A binder for this site had to cover greasy helical side chains while accommodating the charged groups and exposed backbone among them, which lose their water when buried. The target was an HTH marR-type domain-containing protein from Clostridium kluyveri, and the binder was a 77-residue minibinder. All structures were predicted, and every outcome was computed from their interfaces rather than measured.

Target sequence: MDFLQLATEHISLIVTHYRNGLILDRFNRFAKGEIFILNFLCQCDGTALPSEISDGLGSSTARIATALGALEKKGLINREMNKSDRRKIIVSITESGKEVAKGEREQLVKRGARIFEAMGEKDAKEFTRLTKRYLDLARQLE

Starting binder: GPESDREALEEVRRFLRKARDIFENRPDLTQAQKWAAYLREFRKFLEEMERINSPLAQGLASFIFVHVVIPKLLFGN

Predicted structure:
């Protein structure tokens, strides 16, 4: 068995499947979405400054302020004045905002489940087991 | 070619090391500051992979976005 050839073929599958230009454009489109902002807030313990959101998303503060206004109107976030600095606004996610963000996570899991269903239970379980084995070995053989 | 492939792999290493450093070695930062820094470094990573513009760079950029960054943002980890 030629493991160098097998590894080359494996890498080639990854490159071929994921080869596509304009990934930066796809990221920027995703980052402008309300769902992205809500998930960012979830990962930030529920609060962030508008400047942190704009910095993380690579958008202007004016564009972020517009998106935050729309989210606030929908009841998905709140904006409150910081007591320590009267001109600072703190953005916080509401419980409704958390539920919207959770919906996106659920859709990603459902897409994965459809793929596993098409593979069949036996193959899906074996794929998961082999993936774990591969990742464990990669860490050990570093 | 081989030079472009080497550049792409080095950029993946740079991003992954920086991401680890941000979340493991910066107790001075709030979670919002860590996430902002992480996403800024990812954008820099994407810009560099577009500059390299090899089939490997394109594939690795897409793979990291779909299987590392998006799941981290959505599920935390």
């Amino acid at each position: 068995m030629d493991f160098l050839q097998l590894a080359t073929e494996h890498i080639s599958l990854i490159v071929t499947h994921y080869r596509n230009g304009l990934i930066l454009d796809r990221f920027n489109r995703f980052a402008k979405g309300e769902i992205f902002i809500l998930n960012f807030l979830c990962q930030c313990d529920g609060t962030a400054l508008p400047s942190e959101i704009s910095d993380g998303l690579g958008s202007s503060t004016a564009r972020i302020a517009t998106a935050l206004g729309a989210l606030e109107k929908k009841g998905l976030i709140n904006r409150e004045m910081n007591k320590s600095d009267r001109r600072k606004i703190i953005v916080s996610i509401t419980e409704s905002g958390k539920e919207v963000a959770k919906g996106e996570r659920e859709q990603l899991v459902k897409r994965g489940a459809r793929i596993f269903e098409a593979m069949g239970e036996k193959d899906a379980k074996e794929f998961t087991r082999l993936t774990k084995r591969y990742l464990d070995l990669a860490r050990q053989l570093e | 070619g081989p030079e472009s492939d080497r550049e792409a792999l080095e950029e993946v290493r740079r991003f992954l090391r920086k991401a680890r450093d941000i979340f493991e070695n910066r107790p001075d930062l709030t979670q919002a500051q860590k996430w902002a820094a992480y996403l800024r470094e990812f954008r820099k990573f994407l810009e560099e992979m577009e500059r390299i513009n090899s089939p490997l760079a394109q594939g690795l950029a897409s793979f990291i976005f779909v299987h590392v960054v998006i799941p981290k943002l959505l599920f935390g980890n």

The binder's second helix (including positions 31 to 50) and third helix (55 to 75) faced the target. Each trial applied its swaps to the reference, the best design so far, initially the starting binder.

In trial 1, the form with alanine 36 to serine and serine 62 to leucine was predicted to grip the target about as tightly. Binder Ser36 hydrogen-bonded to the target's Glu52 backbone. Binder Leu62 reached target Val15 but lost serine's bond to the target's Tyr18 backbone, so gains and losses may have cancelled.

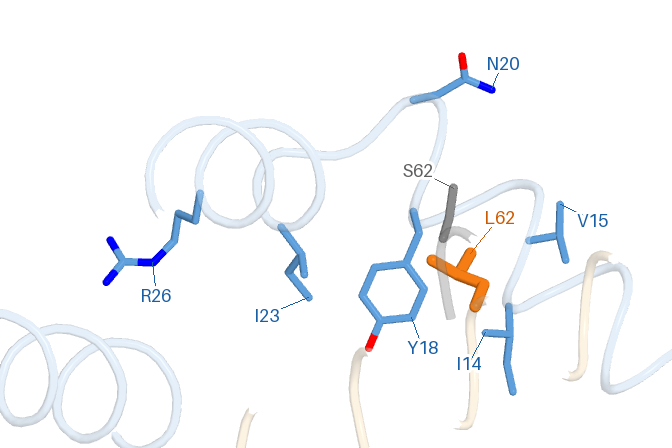
Serine 62 to leucine near target Val15 and Tyr18, with the old side chain gray, the new one orange and target residues blue. Dashes in these pictures mark polar contacts in a single prediction; the text goes by what most predictions agree on, which may be fewer bonds.

After arginine 40 to lysine and serine 62 to asparagine in trial 2, predicted affinity was essentially unchanged. Lysine kept the positive charge and the salt bridge to target Asp55. Asparagine preserved the bond to the target's Tyr18 backbone and added one to target Arg26, without evident benefit.

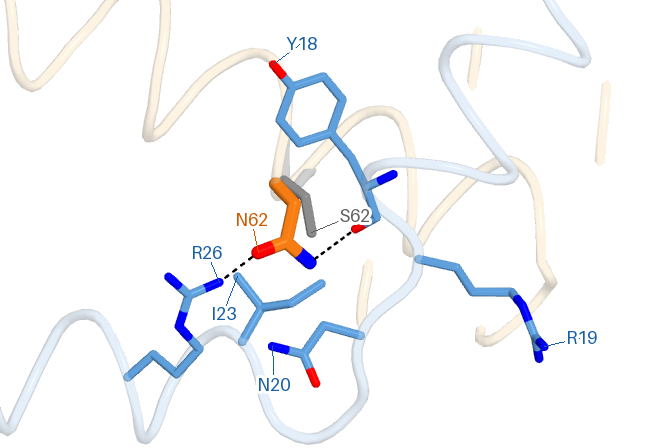
Serine 62 to asparagine near target Tyr18, Ile23 and Arg26.

Trial 3, alanine 36 to tyrosine with glutamate 50 to lysine, showed a predicted loss of affinity against the reference. The tyrosine lay against target Asp55 and Gly56, while the lysine gave up glutamate's contact with target Leu24. Either the added bulk or the reversed charge could have been responsible.

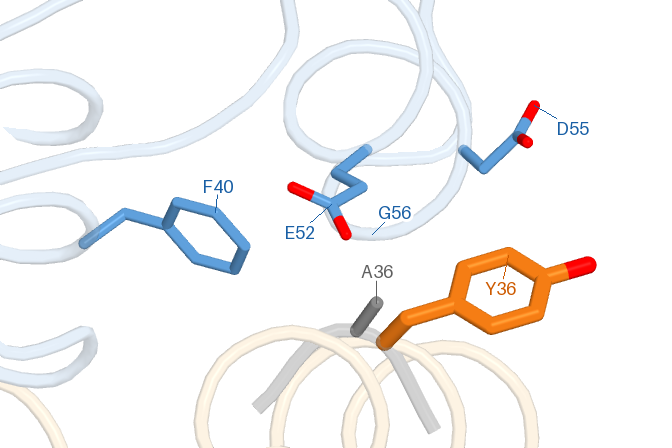
Alanine 36 to tyrosine near target Asp55 and Gly56.

In trial 4, glutamine 33 to glutamate and arginine 43 to asparagine loosened the modelled grip. The long arginine had rested on target Phe27, Leu57 and Gly58 and bonded to the target's Gly56 backbone, whereas asparagine hardly reached them. The new glutamate also put negative charge beside target Glu52.

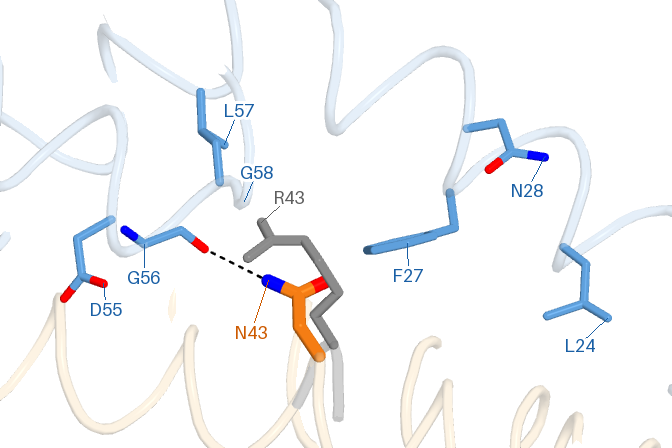
Arginine 43 to asparagine near target Phe27, Leu57 and Gly58.

Predicted affinity was reduced in trial 5 by arginine 43 to threonine with phenylalanine 63 to methionine. Methionine kept the contacts with target Ile14 and Tyr18, but threonine only grazed arginine's partners. Together with trial 4, this suggested that binder position 43 needed reach.

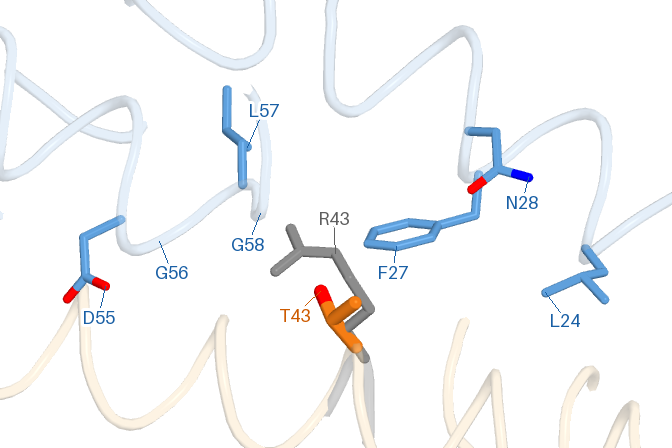
Arginine 43 to threonine near target Phe27, Gly56 and Leu57.

Compared with the reference, tryptophan 35 to threonine and glutamine 58 to asparagine lost predicted affinity in trial 6. The broad indole had covered target Phe40, Gln43 and Cys44, of which threonine retained only Phe40. Binder position 58 was peripheral throughout, making the missing ring the likelier cause.

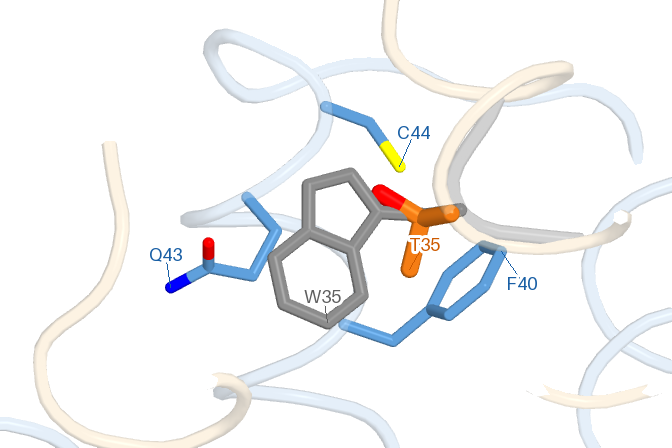
Tryptophan 35 to threonine near target Phe40, Gln43 and Cys44.

The trial 7 form, with tryptophan 35 to tyrosine and leucine 56 to alanine, was modelled to hold about as tightly. Tyrosine kept all of tryptophan's partners, suggesting that another long aromatic could serve. Binder position 56 merely brushed target Val15 either way.

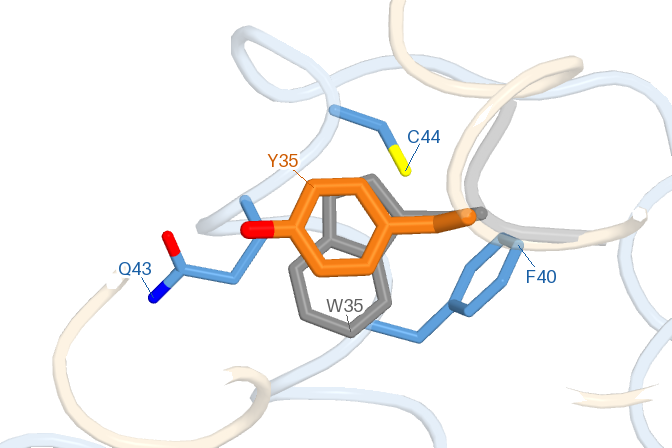
Tryptophan 35 to tyrosine near target Phe40, Gln43 and Cys44.

After glycine 59 to serine and leucine 73 to alanine in trial 8, predicted affinity fell sharply, and the binder could not be placed reliably. The leucine had nestled against target Phe30, Phe36 and Asn39, and the glycine had lain near target Val15 and Tyr18. Emptying the first spot or crowding the second was a plausible cause.

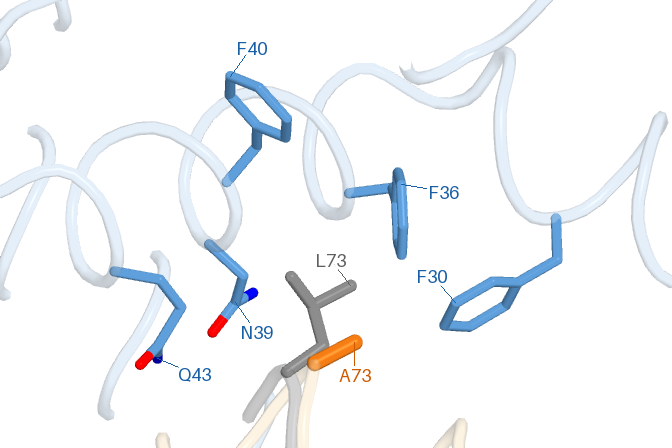
Leucine 73 to alanine near target Phe30, Phe36 and Asn39.

Trial 9, glutamine 58 to serine with phenylalanine 63 to tyrosine, showed no real change in predicted affinity. The serine stayed marginal, and the tyrosine ring met target Ile14 and Tyr18 as phenylalanine had, its hydroxyl apparently tolerated.

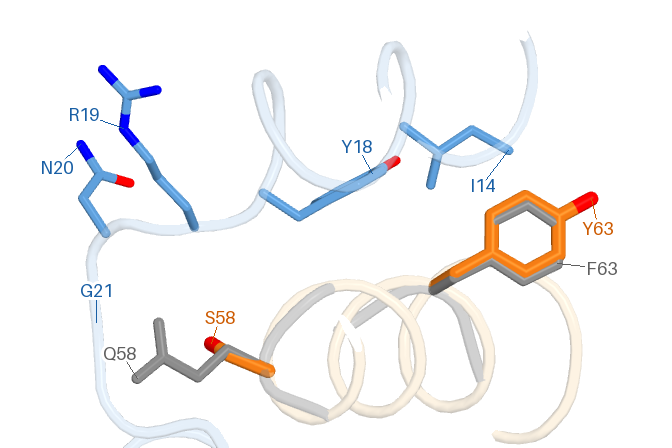
Glutamine 58 to serine and phenylalanine 63 to tyrosine near target Ile14, Tyr18 and Arg19.

In trial 10, alanine 36 to leucine and leucine 74 to phenylalanine left the modelled grip much the same. The phenylalanine kept target Asn39 and Arg105 and added Phe30, Ile35 and Leu108. The new leucine touched target Asp55 and Gly56, while binder Ala32 lost target Glu52. Broader contact brought no net gain.

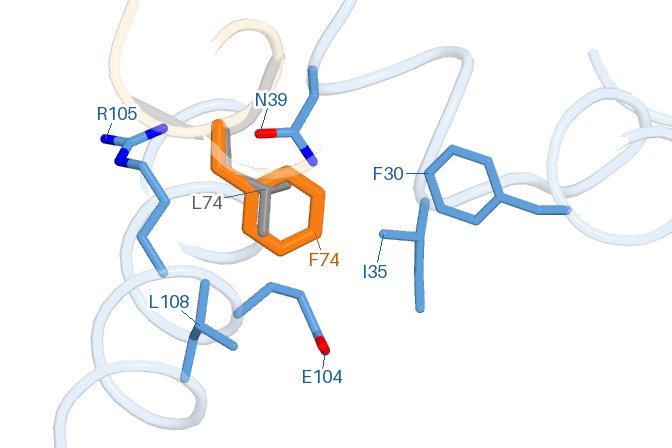
Leucine 74 to phenylalanine near target Phe30, Ile35, Arg105 and Leu108.

Predicted affinity declined in trial 11 after alanine 36 to aspartate and leucine 39 to threonine. Both new residues hydrogen-bonded to the target's Gly56 backbone, but threonine abandoned leucine's contacts with target Phe36 and Phe40. The bonds probably could not repay that lost nonpolar packing, and aspartate may have suited the acidic surroundings poorly.

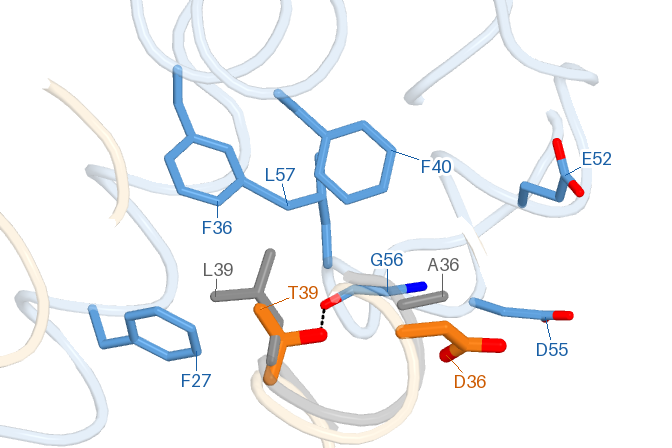
Leucine 39 to threonine and alanine 36 to aspartate near target Phe36, Phe40, Asp55 and Gly56.

Against the reference, serine 62 to glycine with valine 66 to histidine gained predicted affinity in trial 12. Glycine surrendered the bond to the target's Tyr18 backbone, but histidine settled against that tyrosine, where valine had made no lasting contact. Removing the serine side chain may have made room for the ring, though neither swap was tested alone. Both were carried forward in the new reference.

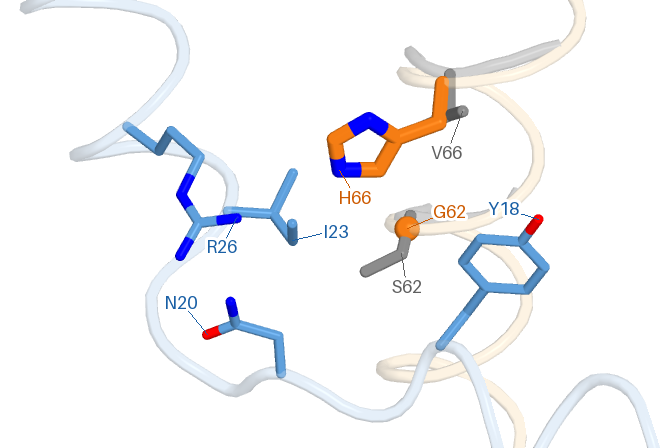
Serine 62 to glycine and valine 66 to histidine near target Tyr18 and Ile23.

The trial 13 form, with alanine 32 to aspartate and arginine 43 to phenylalanine, was predicted to grip far less tightly and had no trustworthy placement. The alanine had sat against target Cys44 and Glu52, where a carboxylate might be repelled. Phenylalanine could not reproduce arginine's hydrogen bonds, which in this reference went to target Asn28 and the Leu57 backbone.

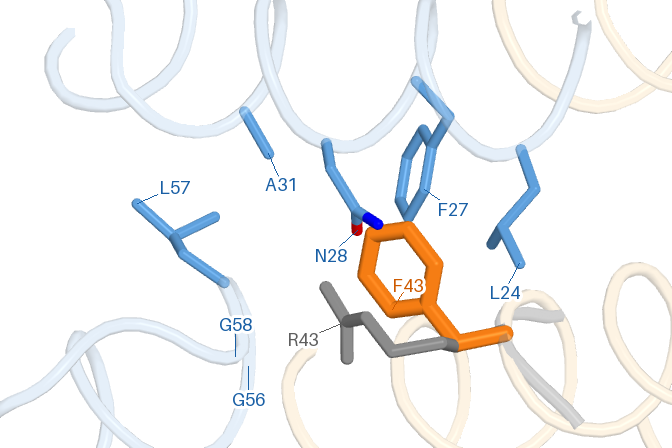
Arginine 43 to phenylalanine, laid onto the earlier design's pose, near target Phe27, Asn28 and Leu57.

After alanine 32 to histidine and arginine 40 to glutamine in trial 14, predicted affinity was reduced. Histidine added contact with target Ala48 and a bond to the target's Thr47 backbone. Glutamine bonded to the backbone of target Asp55, which arginine had only skimmed in this reference. These contacts did not explain the loss, though a positive charge had left an acidic patch.

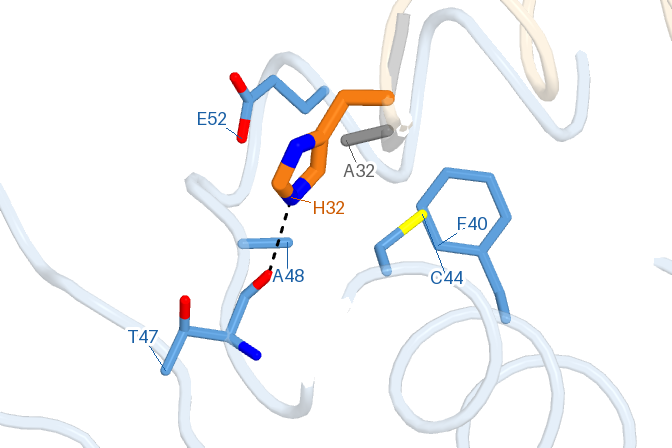
Alanine 32 to histidine near target Cys44, Thr47, Ala48 and Glu52.

Trial 15, glutamine 31 to arginine with tryptophan 35 to phenylalanine, showed a predicted loss against the reference. Arginine kept target Cys44 and gained a bond to the target's Gln43 backbone. Phenylalanine fell short of Cys44, which tryptophan and tyrosine had both reached, so the smaller ring may have been at fault.

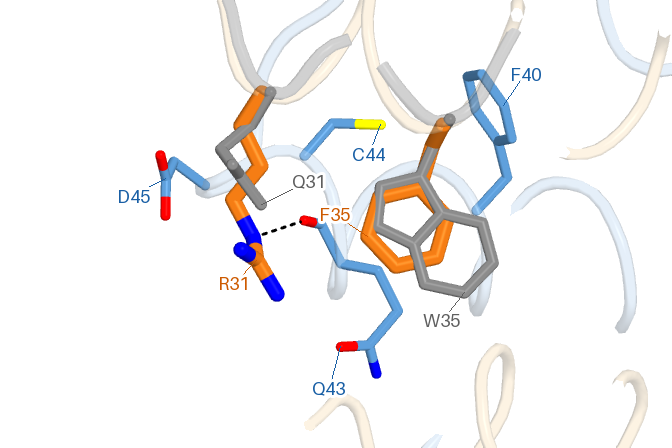
Tryptophan 35 to phenylalanine and glutamine 31 to arginine near target Phe40, Gln43 and Cys44.

In trial 16, leucine 74 to arginine and phenylalanine 75 to glutamate greatly weakened the modelled grip, leaving no dependable binding arrangement. Between them, the original residues had covered target Asn39, Glu104, Arg105, Leu108 and Val109. Despite the target's charges, this patch seemed to call for nonpolar cover.

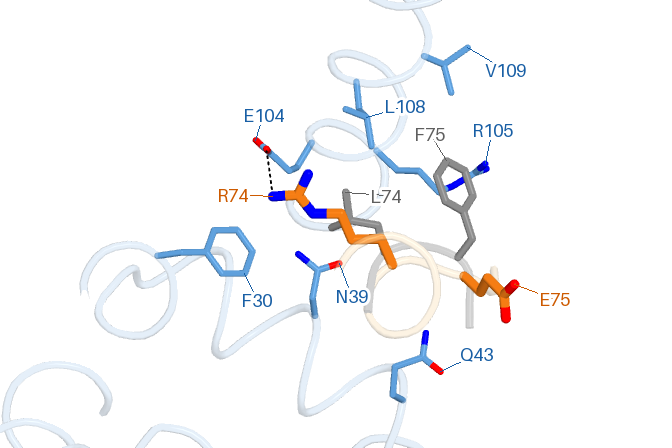
Leucine 74 to arginine and phenylalanine 75 to glutamate near target Arg105, Leu108 and Val109.

Predicted affinity improved in trial 17 after alanine 36 to serine and leucine 39 to phenylalanine. Where alanine had made only glancing contact, serine hydrogen-bonded to target Asp55 and the backbones of Glu52 and Gly56. Phenylalanine kept target Phe36, Phe40 and Gly56 and added Phe27, extending an aromatic cluster. The serine had brought no net gain with a different partner in trial 1, but the credit here could not be divided. Both swaps were kept.

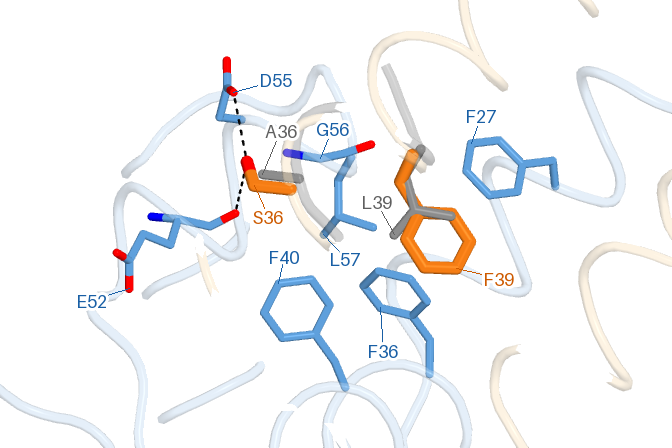
Leucine 39 to phenylalanine and alanine 36 to serine near target Phe27, Phe36, Phe40 and Asp55.

That design was the overall best, carrying Ser36, Phe39, Gly62 and His66. Its interface was confidently modelled, and its predicted binding was far better than the starting binder's.

Final binder: GPESDREALEEVRRFLRKARDIFENRPDLTQAQKWSAYFREFRKFLEEMERINSPLAQGLAGFIFHHVVIPKLLFGN

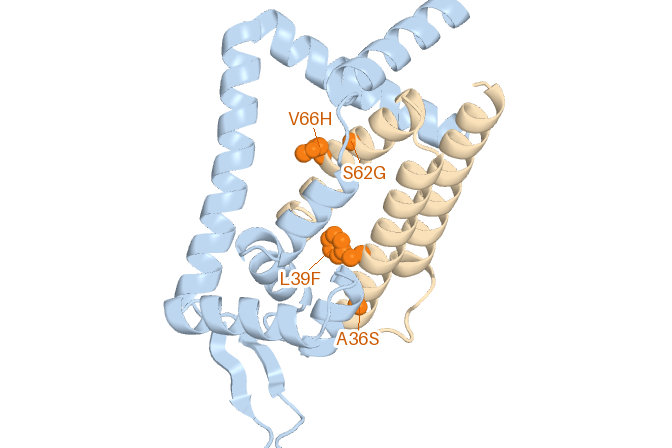
The whole final complex, with the target pale blue, the binder pale orange and side chains differing from the start as orange spheres.

Because swaps came in pairs, the preferences at single positions remained inferences. The predictions favored a nonpolar core on the binder: tryptophan or tyrosine at 35, phenylalanine at 39 and leucine at 73 against the target's phenylalanines, with large hydrophobic residues at 74 and 75. Around target Tyr18, they favored an aromatic at binder position 63 and glycine at 62 paired with histidine at 66. Near target Glu52 and Asp55, they favored alanine at binder position 32, serine at 36 and a positive charge at 40, with the long, hydrogen-bonding arginine kept at 43. They argued against shrinking the core side chains, placing acids beside the target's acidic patch, putting charges at both 74 and 75, and trading nonpolar packing for hydrogen bonds alone.